Side-chain replacements in an antibody Fv modelled against a FeoA-like protein

The target is the ferrous iron transporter FeoA-like domain-containing protein of Acetoanaerobium: MPLSMVSSNQEVTISDVIASAELKQKLMNMGFTKGCKLYVLQGLTKGSIMVKVRDSKVVLNASTAHKIQCS

The starting Fv, with its heavy (HC) and light (LC) chains each numbered sequentially, is: VH: QVQLVQSGAEVKKPGSSVKVSCKASGYTFTKYPINWVRQAPGQGLEWMGRIIISLDSTDYNGKFKGRVTITADKSTSTAYMELSSLRSEDTAVYYCARDDDNGNVAGYWGQGTLVTVSS VL: DIVMTQTPLSLPVTPGEPASISCRSSKSVVDSNGIYNFYWYLQKPGQSPQLLIYQASNRASGVPDRFSGSGSGTDFTLKISRVEAEDVGVYYCAQLYLGKLTFGGGTKVEIK

Backbone model:
């Protein structure tokens, strides 16, 4: 399930990042790697999703969030 | 079955600190966040903060200006809330609460811990 | 910061009659799936709070069907179709936004 579809207040695990090499590297540097846990603080609202990865709050647009597959 | 058992009542002097424990059982401790909520005598519920145990990540109510520290010990399945620089208005019952199995906030509650701050 | 305003503050009721509690949020928070992170809790005398309603309208496990939640935008209502003696206590609305939980001021329901 893409991250863009995950509801607020849910914990998910990244299963894949399906993006260009450049974007994939940027996401990995912020902690979006296969097997990493995310916590959705606010599900997709007005085109943005807010998550915690490690101990950092990260805002992603819908397009980027869609490229992160979760389980 | 899910249980949250809190430490006993405490009487404290102004300026000191208190650390309330919340021992969890009946589930995988790291799977669900623990929230801390307090209630002054005759008053409503006030959210203090929470810990997302799997991420070791906290969120706090800014009202407390860094006086609150929330931690968890995975080896004992115990969450803690420490409130420093105590004042008389910190007299309250302090609750821990776990999200329910569907991620609904504060679905399971501890029995509460009375902390009395008096000179 | 979100402000949650409950009305009434006190609600004396006669057993068997309906009751209605209102809660207004200063901010409407709904996700793209139409989900409100809005809750109702009951604190019976001498007890810890308990979850009654989640996502504005869904009853928590074990909550009788005489309890119903409704609302959208900034205005939410909890209804008890036929009040029973065991329903006395203080009712709190709450909203989760950006990982922070905000409670309303409470509505005390008591038998008159």
């Amino acid at each position: 399930m893409p991250l863009s579809m995950v509801s607020s207040n849910q914990e998910v695990t990244i299963s894949d990042v399906i993006a260009s090499a450049e974007l994939k590297q940027k996401l990995m540097n912020m902690g979006f790697t296969k097997g990493c846990k995310l916590y959705v603080l606010q599900g997709l609202t007005k085109g943005s999703i807010m998550v915690k990865v490690r101990d950092s709050k990260v805002v992603l647009n819908a397009s980027t969030a869609h490229k992160i597959q979760c389980s | 079955q899910v249980q949250l058992v809190q430490s006993g009542a405490e009487v404290k002097k102004p300026g000191s600190s208190v650390k309330v424990s919340c021992k969890a059982s009946g589930y995988t401790f790291t799977k669900y966040p623990i929230n801390w909520v307090r209630q002054a005598p005759g008053q409503g519920l006030e959210w203090m903060g929470r810990i997302i145990i799997s991420l070791d990540s906290t969120d706090y109510n800014g009202k407390f200006k860094g006086r609150v520290t929330i931690t968890a010990d995975k080896s004992t399945s115990t969450a803690y809330m420490e409130l420093s620089s105590l004042r008389s208005e910190d007299t309250a019952v302090y609750y821990c609460a776990r999200d329910d199995d569907n991620g609904n906030v504060a679905g399971y509650w501890g029995q509460g811990t009375l902390v009395t701050v008096s000179s | 910061d979100i402000v949650m305003t409950q009305t009434p503050l006190s609600l004396p009721v006669t057993p068997g009659e309906p009751a209605s509690i209102s809660c207004r949020s200063s901010k409407s928070v709904v996700d793209s799936n139409g989900i409100y992170n809005f809750y109702w809790y009951l604190q019976k005398p001498g007890q810890s709070p308990q979850l009654l309603i989640y996502q504005a309208s869904n009853r928590a496990s074990g909550v009788p069907d005489r309890f119903s939640g409704s609302g959208s935008g900034t205005d939410f209502t909890l209804k008890i179709s036929r009040v029973e003696a065991e329903d006395v206590g203080v009712y709190y609305c709450a909203q989760l936004y950006l990982g922070k939980l905000t409670f309303g001021g409470g509505t005390k329901v008591e038998i008159k």

All structures, and the effect of every sequence change, are computational predictions rather than measurements.

The first round introduces HC S54F, replacing a serine that hydrogen-bonds to target Glu11. Put simply, S54F is predicted to make the Fv stick less tightly. Phenylalanine lies against target Glu11, Lys37, Leu38 and Tyr39, but this packing apparently cannot repay the lost hydrogen bond. The starting design remains the reference, the best so far and the basis of the next round.

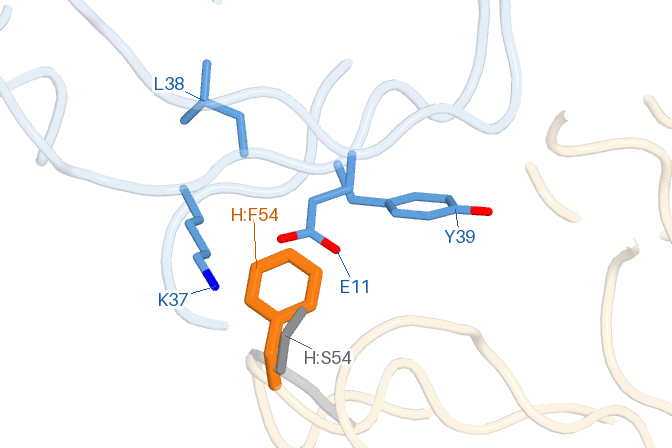
HC S54F beside target Glu11, Lys37, Leu38 and Tyr39, with the old side chain gray, the new one orange and target residues blue. Dashes in these pictures mark polar contacts in a single prediction; the discussion ignores those that don't recur across predictions.

In HC S57Y/D99S, the original serine hydrogen-bonds to target Lys52 and Asp55, while the aspartate grazes target Tyr39. Under this pair, the modelled interface becomes much weaker. No reliable pose emerges, and the two replacements cannot be judged separately. Both are discarded.

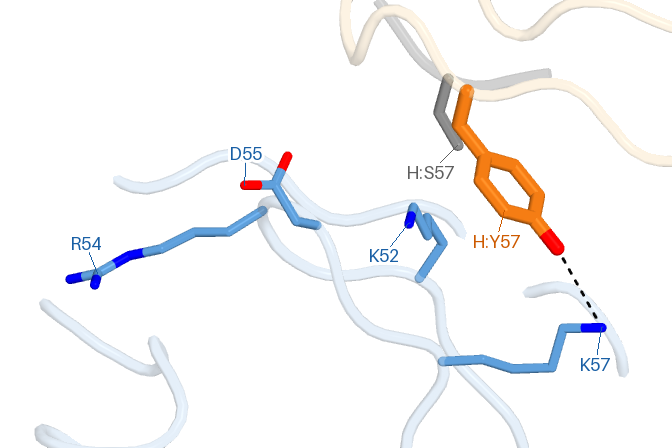
HC S57Y with target Lys52, Arg54, Asp55 and Lys57.

LC L98A shortens a CDR-L3 leucine that rests on target Gln42 and Met50. The variant is predicted to bind more avidly than the reference. Alanine retains the Met50 contact, and its backbone now hydrogen-bonds to Gln42, suggesting that a smaller side chain lets the loop settle closer. This design becomes the reference.

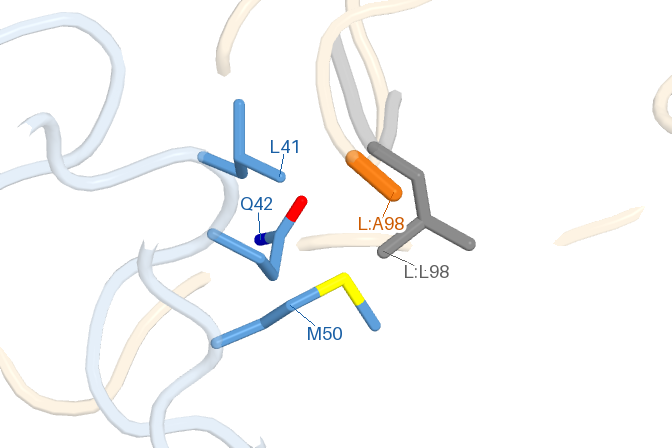
LC L98A with target Leu41, Gln42 and Met50.

HC R50W/S57E replaces an arginine hydrogen-bonded to target Asn9, together with the serine that engages target Lys52 and Asp55. Following these changes, the target is expected to be bound far worse. The complex cannot be modelled with confidence. Enlarging or reshaping two hydrogen-bonding side chains may disrupt the fit, but neither can be singled out, and the reference stands.

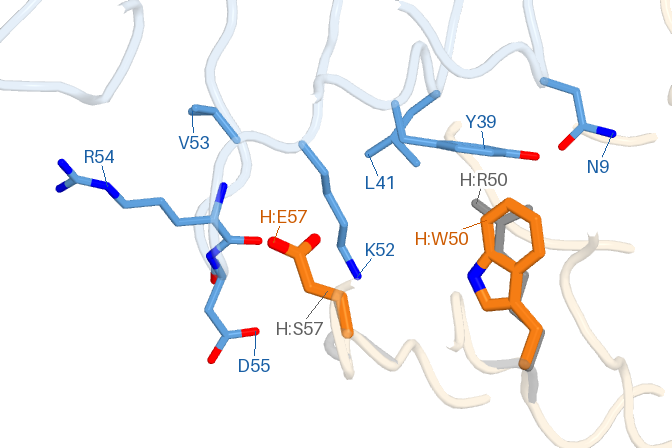
HC R50W/S57E, overlaid on the earlier design's pose, with target Asn9, Tyr39, Lys52 and Asp55.

HC P33M alters the CDR-H1 proline that sits against target Tyr39. The replacement is predicted to make the Fv stick far less tightly and is dropped. Methionine still meets Tyr39, and HC Ser57 gains packing against target Asp55, so the contacts do not explain the decline. Proline's compact, rigid ring may matter in itself.

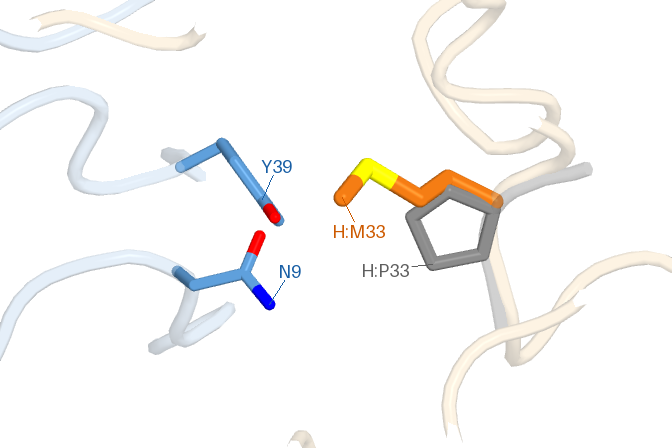
HC P33M with target Asn9 and Tyr39.

HC L55Y exchanges a CDR-H2 leucine that, in this reference, leans on target Lys37. Under L55Y, the computed interface becomes much weaker. Tyrosine hydrogen-bonds to the backbone of target Lys37 and Leu38 and packs against both, as well as Lys52. These additions give no account of the loss, although accommodating the ring might strain the loop. Leucine is kept.

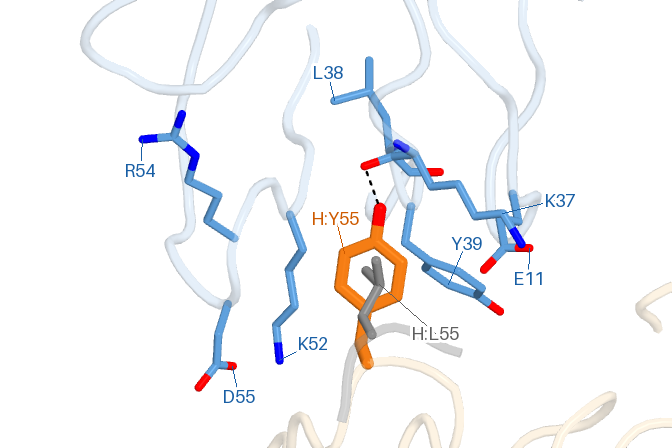
HC L55Y with target Lys37, Leu38 and Lys52.

LC G99S adds a side chain to a CDR-L3 glycine in faint contact with target Leu41. The variant is expected to bind less avidly than the reference and is set aside. Serine only brushes target Leu41 and Lys57, while HC Ser57 again picks up packing on target Asp55. The loop may need a backbone conformation that comes most easily to glycine.

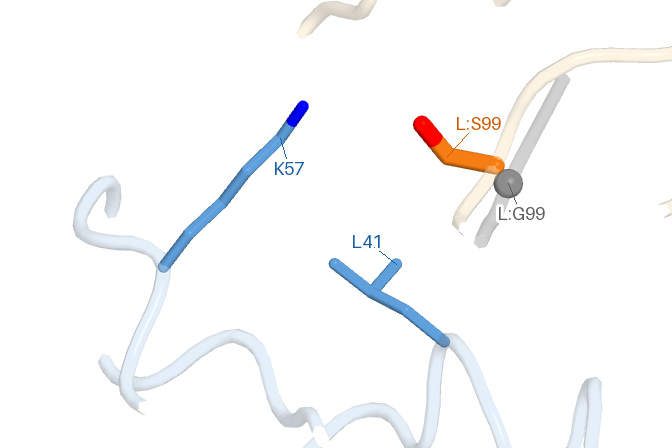
LC G99S with target Leu41 and Lys57.

The next round combines HC V105P with LC A56V. The CDR-H3 valine just reaches target Asn9, and the CDR-L2 alanine has no persistent target contact. Following the pair, the target is predicted to be bound better, and both enter the reference. Neither new residue adds a contact. Proline could stiffen CDR-H3, but the benefit cannot be assigned to either replacement.

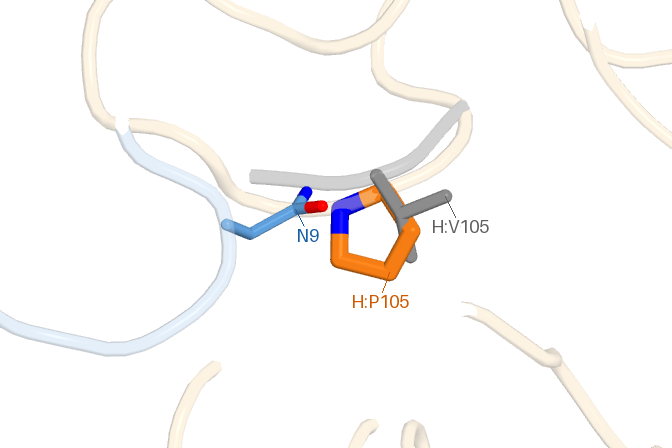
HC V105P with target Asn9.

HC G103N replaces a CDR-H3 glycine whose backbone hydrogen-bonds to target Asn9. Put simply, G103N is predicted to make the Fv stick more tightly. Asparagine preserves that bond and packs against target Gln10, although HC Asn102 loses its backbone bond to Gln10. The added fit against this polar patch probably outweighs the loss, and G103N is carried forward.

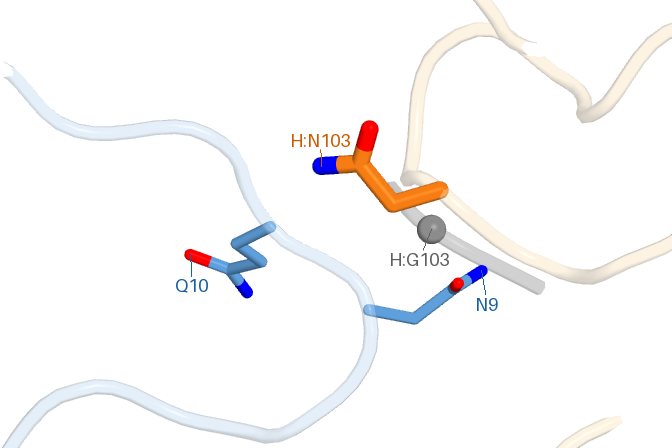
HC G103N with target Asn9 and Gln10.

LC G99D returns to the CDR-L3 glycine, which now shares a backbone-to-backbone hydrogen bond with target Leu41. Under G99D, the predicted interface becomes far weaker. Aspartate packs on Leu41 without that bond and forms a salt bridge with target Lys52, while HC Asp59 switches from Lys52 to target Lys57. HC Arg50 turns from target Asn9 to Tyr39, and HC Asp99 also loses its Asn9 bond, though HC Asn103 gains packing there. As with serine, a side chain seems poorly tolerated, and here its charge may also unsettle neighbouring pairings. Glycine stays.

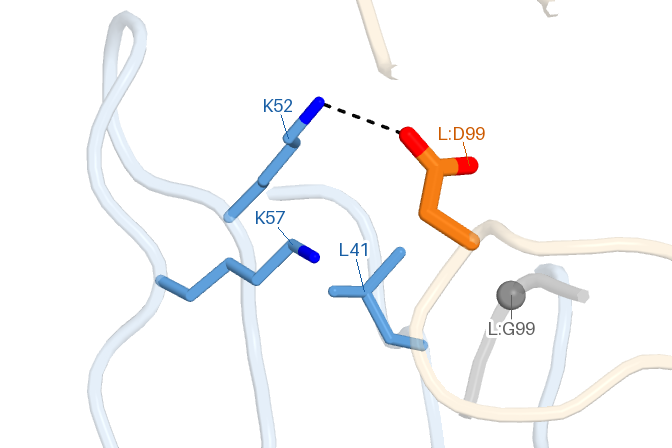
LC G99D with target Leu41, Lys52 and Lys57.

HC D99T removes a CDR-H3 carboxylate that hydrogen-bonds to target Asn9. The variant is predicted to bind less avidly, leaving the reference unchanged. Threonine scarcely reaches Asn9, and HC Arg50 loses its bond to the same residue. The aspartate may therefore both engage the target's amide and help position the arginine.

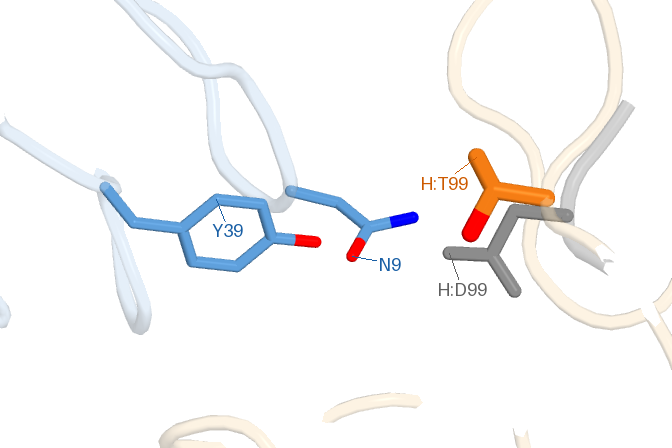
HC D99T with target Asn9 and Tyr39.

HC P33G strips away the ring that packs against target Tyr39. Following P33G, the target is expected to be bound much worse. Glycine makes no lasting contact, HC Leu55 shifts from target Lys52 to Tyr39, and HC Asn103 gains a hydrogen bond to target Gln10. Since methionine also fares badly, proline's particular shape and rigidity appear important, and it is retained.

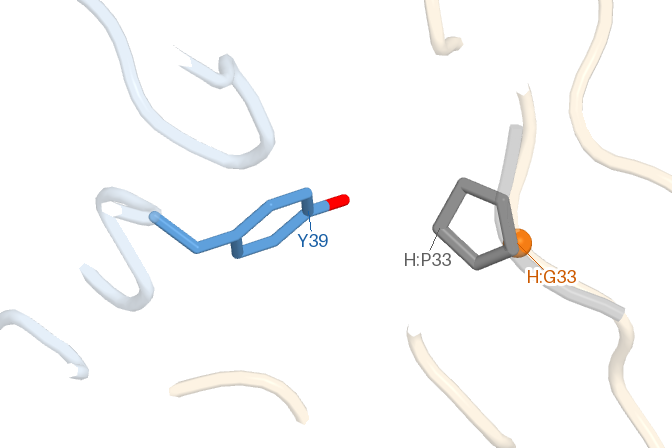
HC P33G with target Tyr39.

HC P105V is next paired with LC V30Y. The proline only skims target Asn9, as the CDR-L1 valine does target Thr45. Together the replacements are predicted to make the Fv stick far less tightly. The restored valine remains marginal to Asn9, and the tyrosine's backbone hydrogen-bonds to Thr45. These contacts explain little and do not reveal which replacement is costly. Neither is adopted.

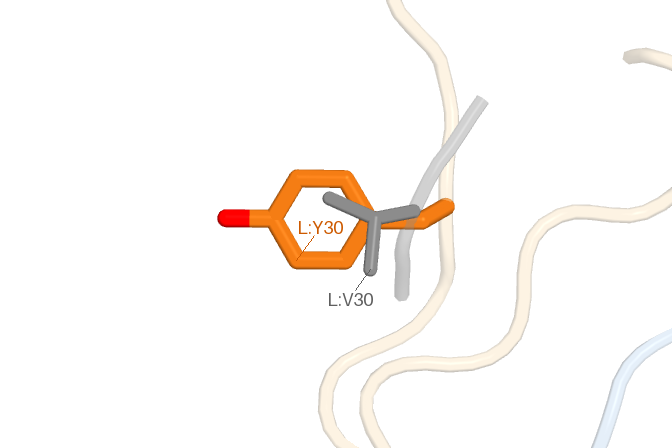
LC V30Y, with no target residue near enough to be drawn.

HC D56T changes a CDR-H2 aspartate in glancing contact with target Asp55. Under D56T, the modelled interface is neither appreciably stronger nor weaker. Threonine is equally peripheral, which suggests that the charge here matters little. The reference keeps aspartate.

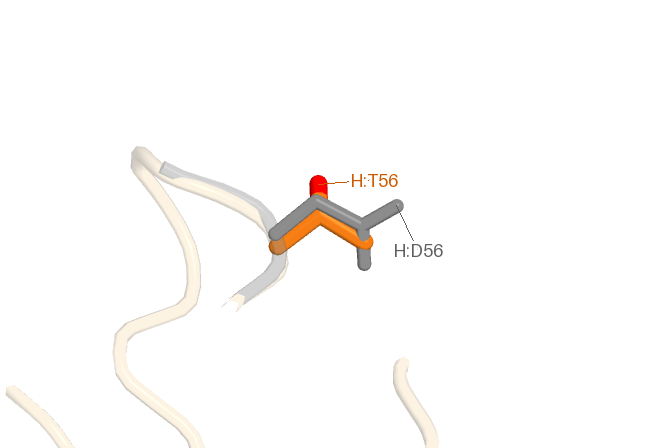
HC D56T, with no target residue close enough to appear.

HC S57H replaces the serine that packs against target Lys52 and hydrogen-bonds to both Lys52 and Asp55. The variant is expected to bind much less avidly and is discarded. Histidine holds Lys52 but loses Asp55, and Lys52 also loses its bond to the HC Thr58 backbone and its salt bridge to HC Asp59. New packing of HC Leu55 on target Lys37 and Tyr39 does not compensate. A larger residue probably crowds this network, consistent with both earlier pairs that enlarge HC Ser57.

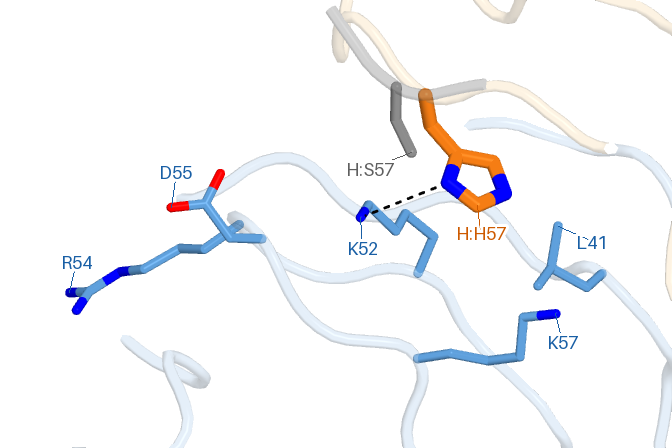
HC S57H with target Lys52, Arg54, Asp55 and Lys57.

HC L55A trims the leucine that now lies against target Lys52. Following L55A, the target is predicted to be bound worse, so leucine remains. Alanine has no stable contact and is presumably too short to cover the lysine's aliphatic stem. Taken with the tyrosine result, this points to a preference for intermediate size.

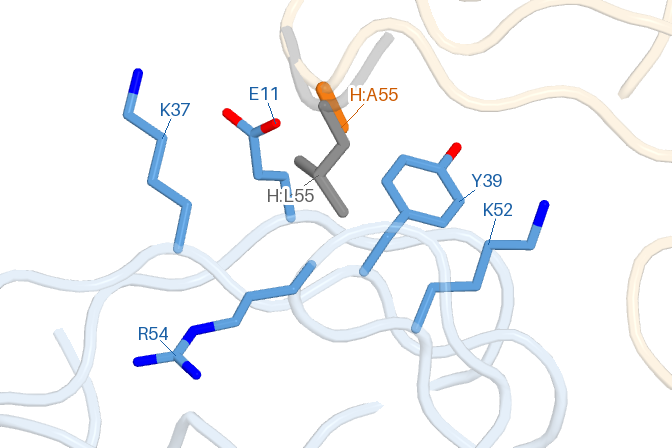
HC L55A with target Lys37, Tyr39 and Lys52.

LC Y97T replaces a CDR-L3 tyrosine resting on target Gln42. Put simply, Y97T is expected to make the Fv stick less tightly. Threonine hardly reaches Gln42, probably because it lacks the ring's length and broad face. The tyrosine is kept.

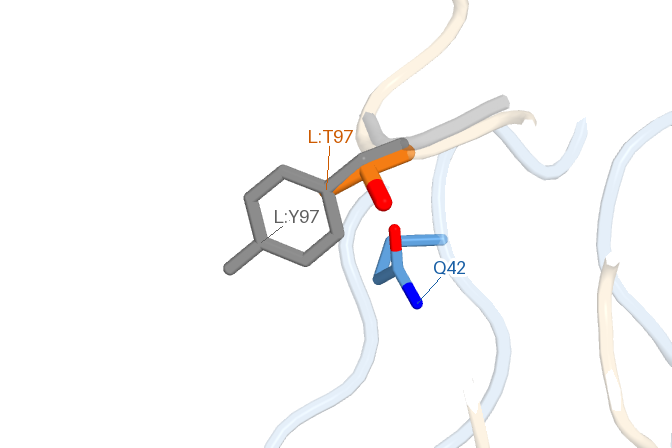
LC Y97T with target Gln42.

The best design overall carries HC G103N/V105P and LC A56V/L98A. Its interface is confidently modelled, and it is predicted to bind far better than the starting Fv. Its sequence is: VH: QVQLVQSGAEVKKPGSSVKVSCKASGYTFTKYPINWVRQAPGQGLEWMGRIIISLDSTDYNGKFKGRVTITADKSTSTAYMELSSLRSEDTAVYYCARDDDNNNPAGYWGQGTLVTVSS VL: DIVMTQTPLSLPVTPGEPASISCRSSKSVVDSNGIYNFYWYLQKPGQSPQLLIYQVSNRASGVPDRFSGSGSGTDFTLKISRVEAEDVGVYYCAQLYAGKLTFGGGTKVEIK

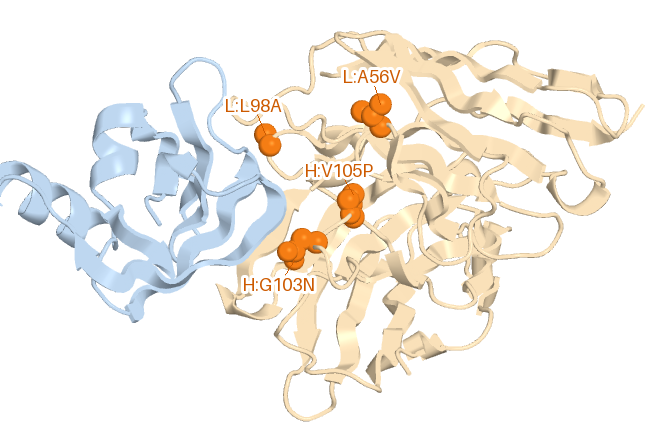
The final complex, with the target pale blue, the Fv pale orange and the side chains that differ from the start as orange spheres.

Against this target, the predictions favor a close fit that preserves the polar networks around target Asn9 and Lys52. Asn9 takes hydrogen bonds from HC Arg50, HC Asp99 and the backbone of HC Asn103, whose side chain covers target Gln10. Lys52 is best met by a small hydroxyl at HC Ser57, the backbone of HC Thr58, a carboxylate at HC Asp59 and a medium aliphatic side chain at HC Leu55. Nearby, target Glu11 favors the hydroxyl of HC Ser54, and target Tyr39 the compact ring of HC Pro33, accompanied by HC Ile52.

Target Leu41 and Gln42 favor the aromatic LC Tyr97 followed by the small LC Ala98 and Gly99, whose backbones supply the hydrogen bonds. LC Ser32 and Asn37 add bonds to target Leu44 and Ser8, respectively, though neither is tested by replacement. The predictions disfavor aromatic rings at HC positions 54, 55 and 57, side chains at LC position 99, loss of HC Pro33, and trimming of HC Leu55, HC Asp99 or LC Tyr97. Extra contacts, even a salt bridge, are a poor guide to predicted binding when they displace those already in place.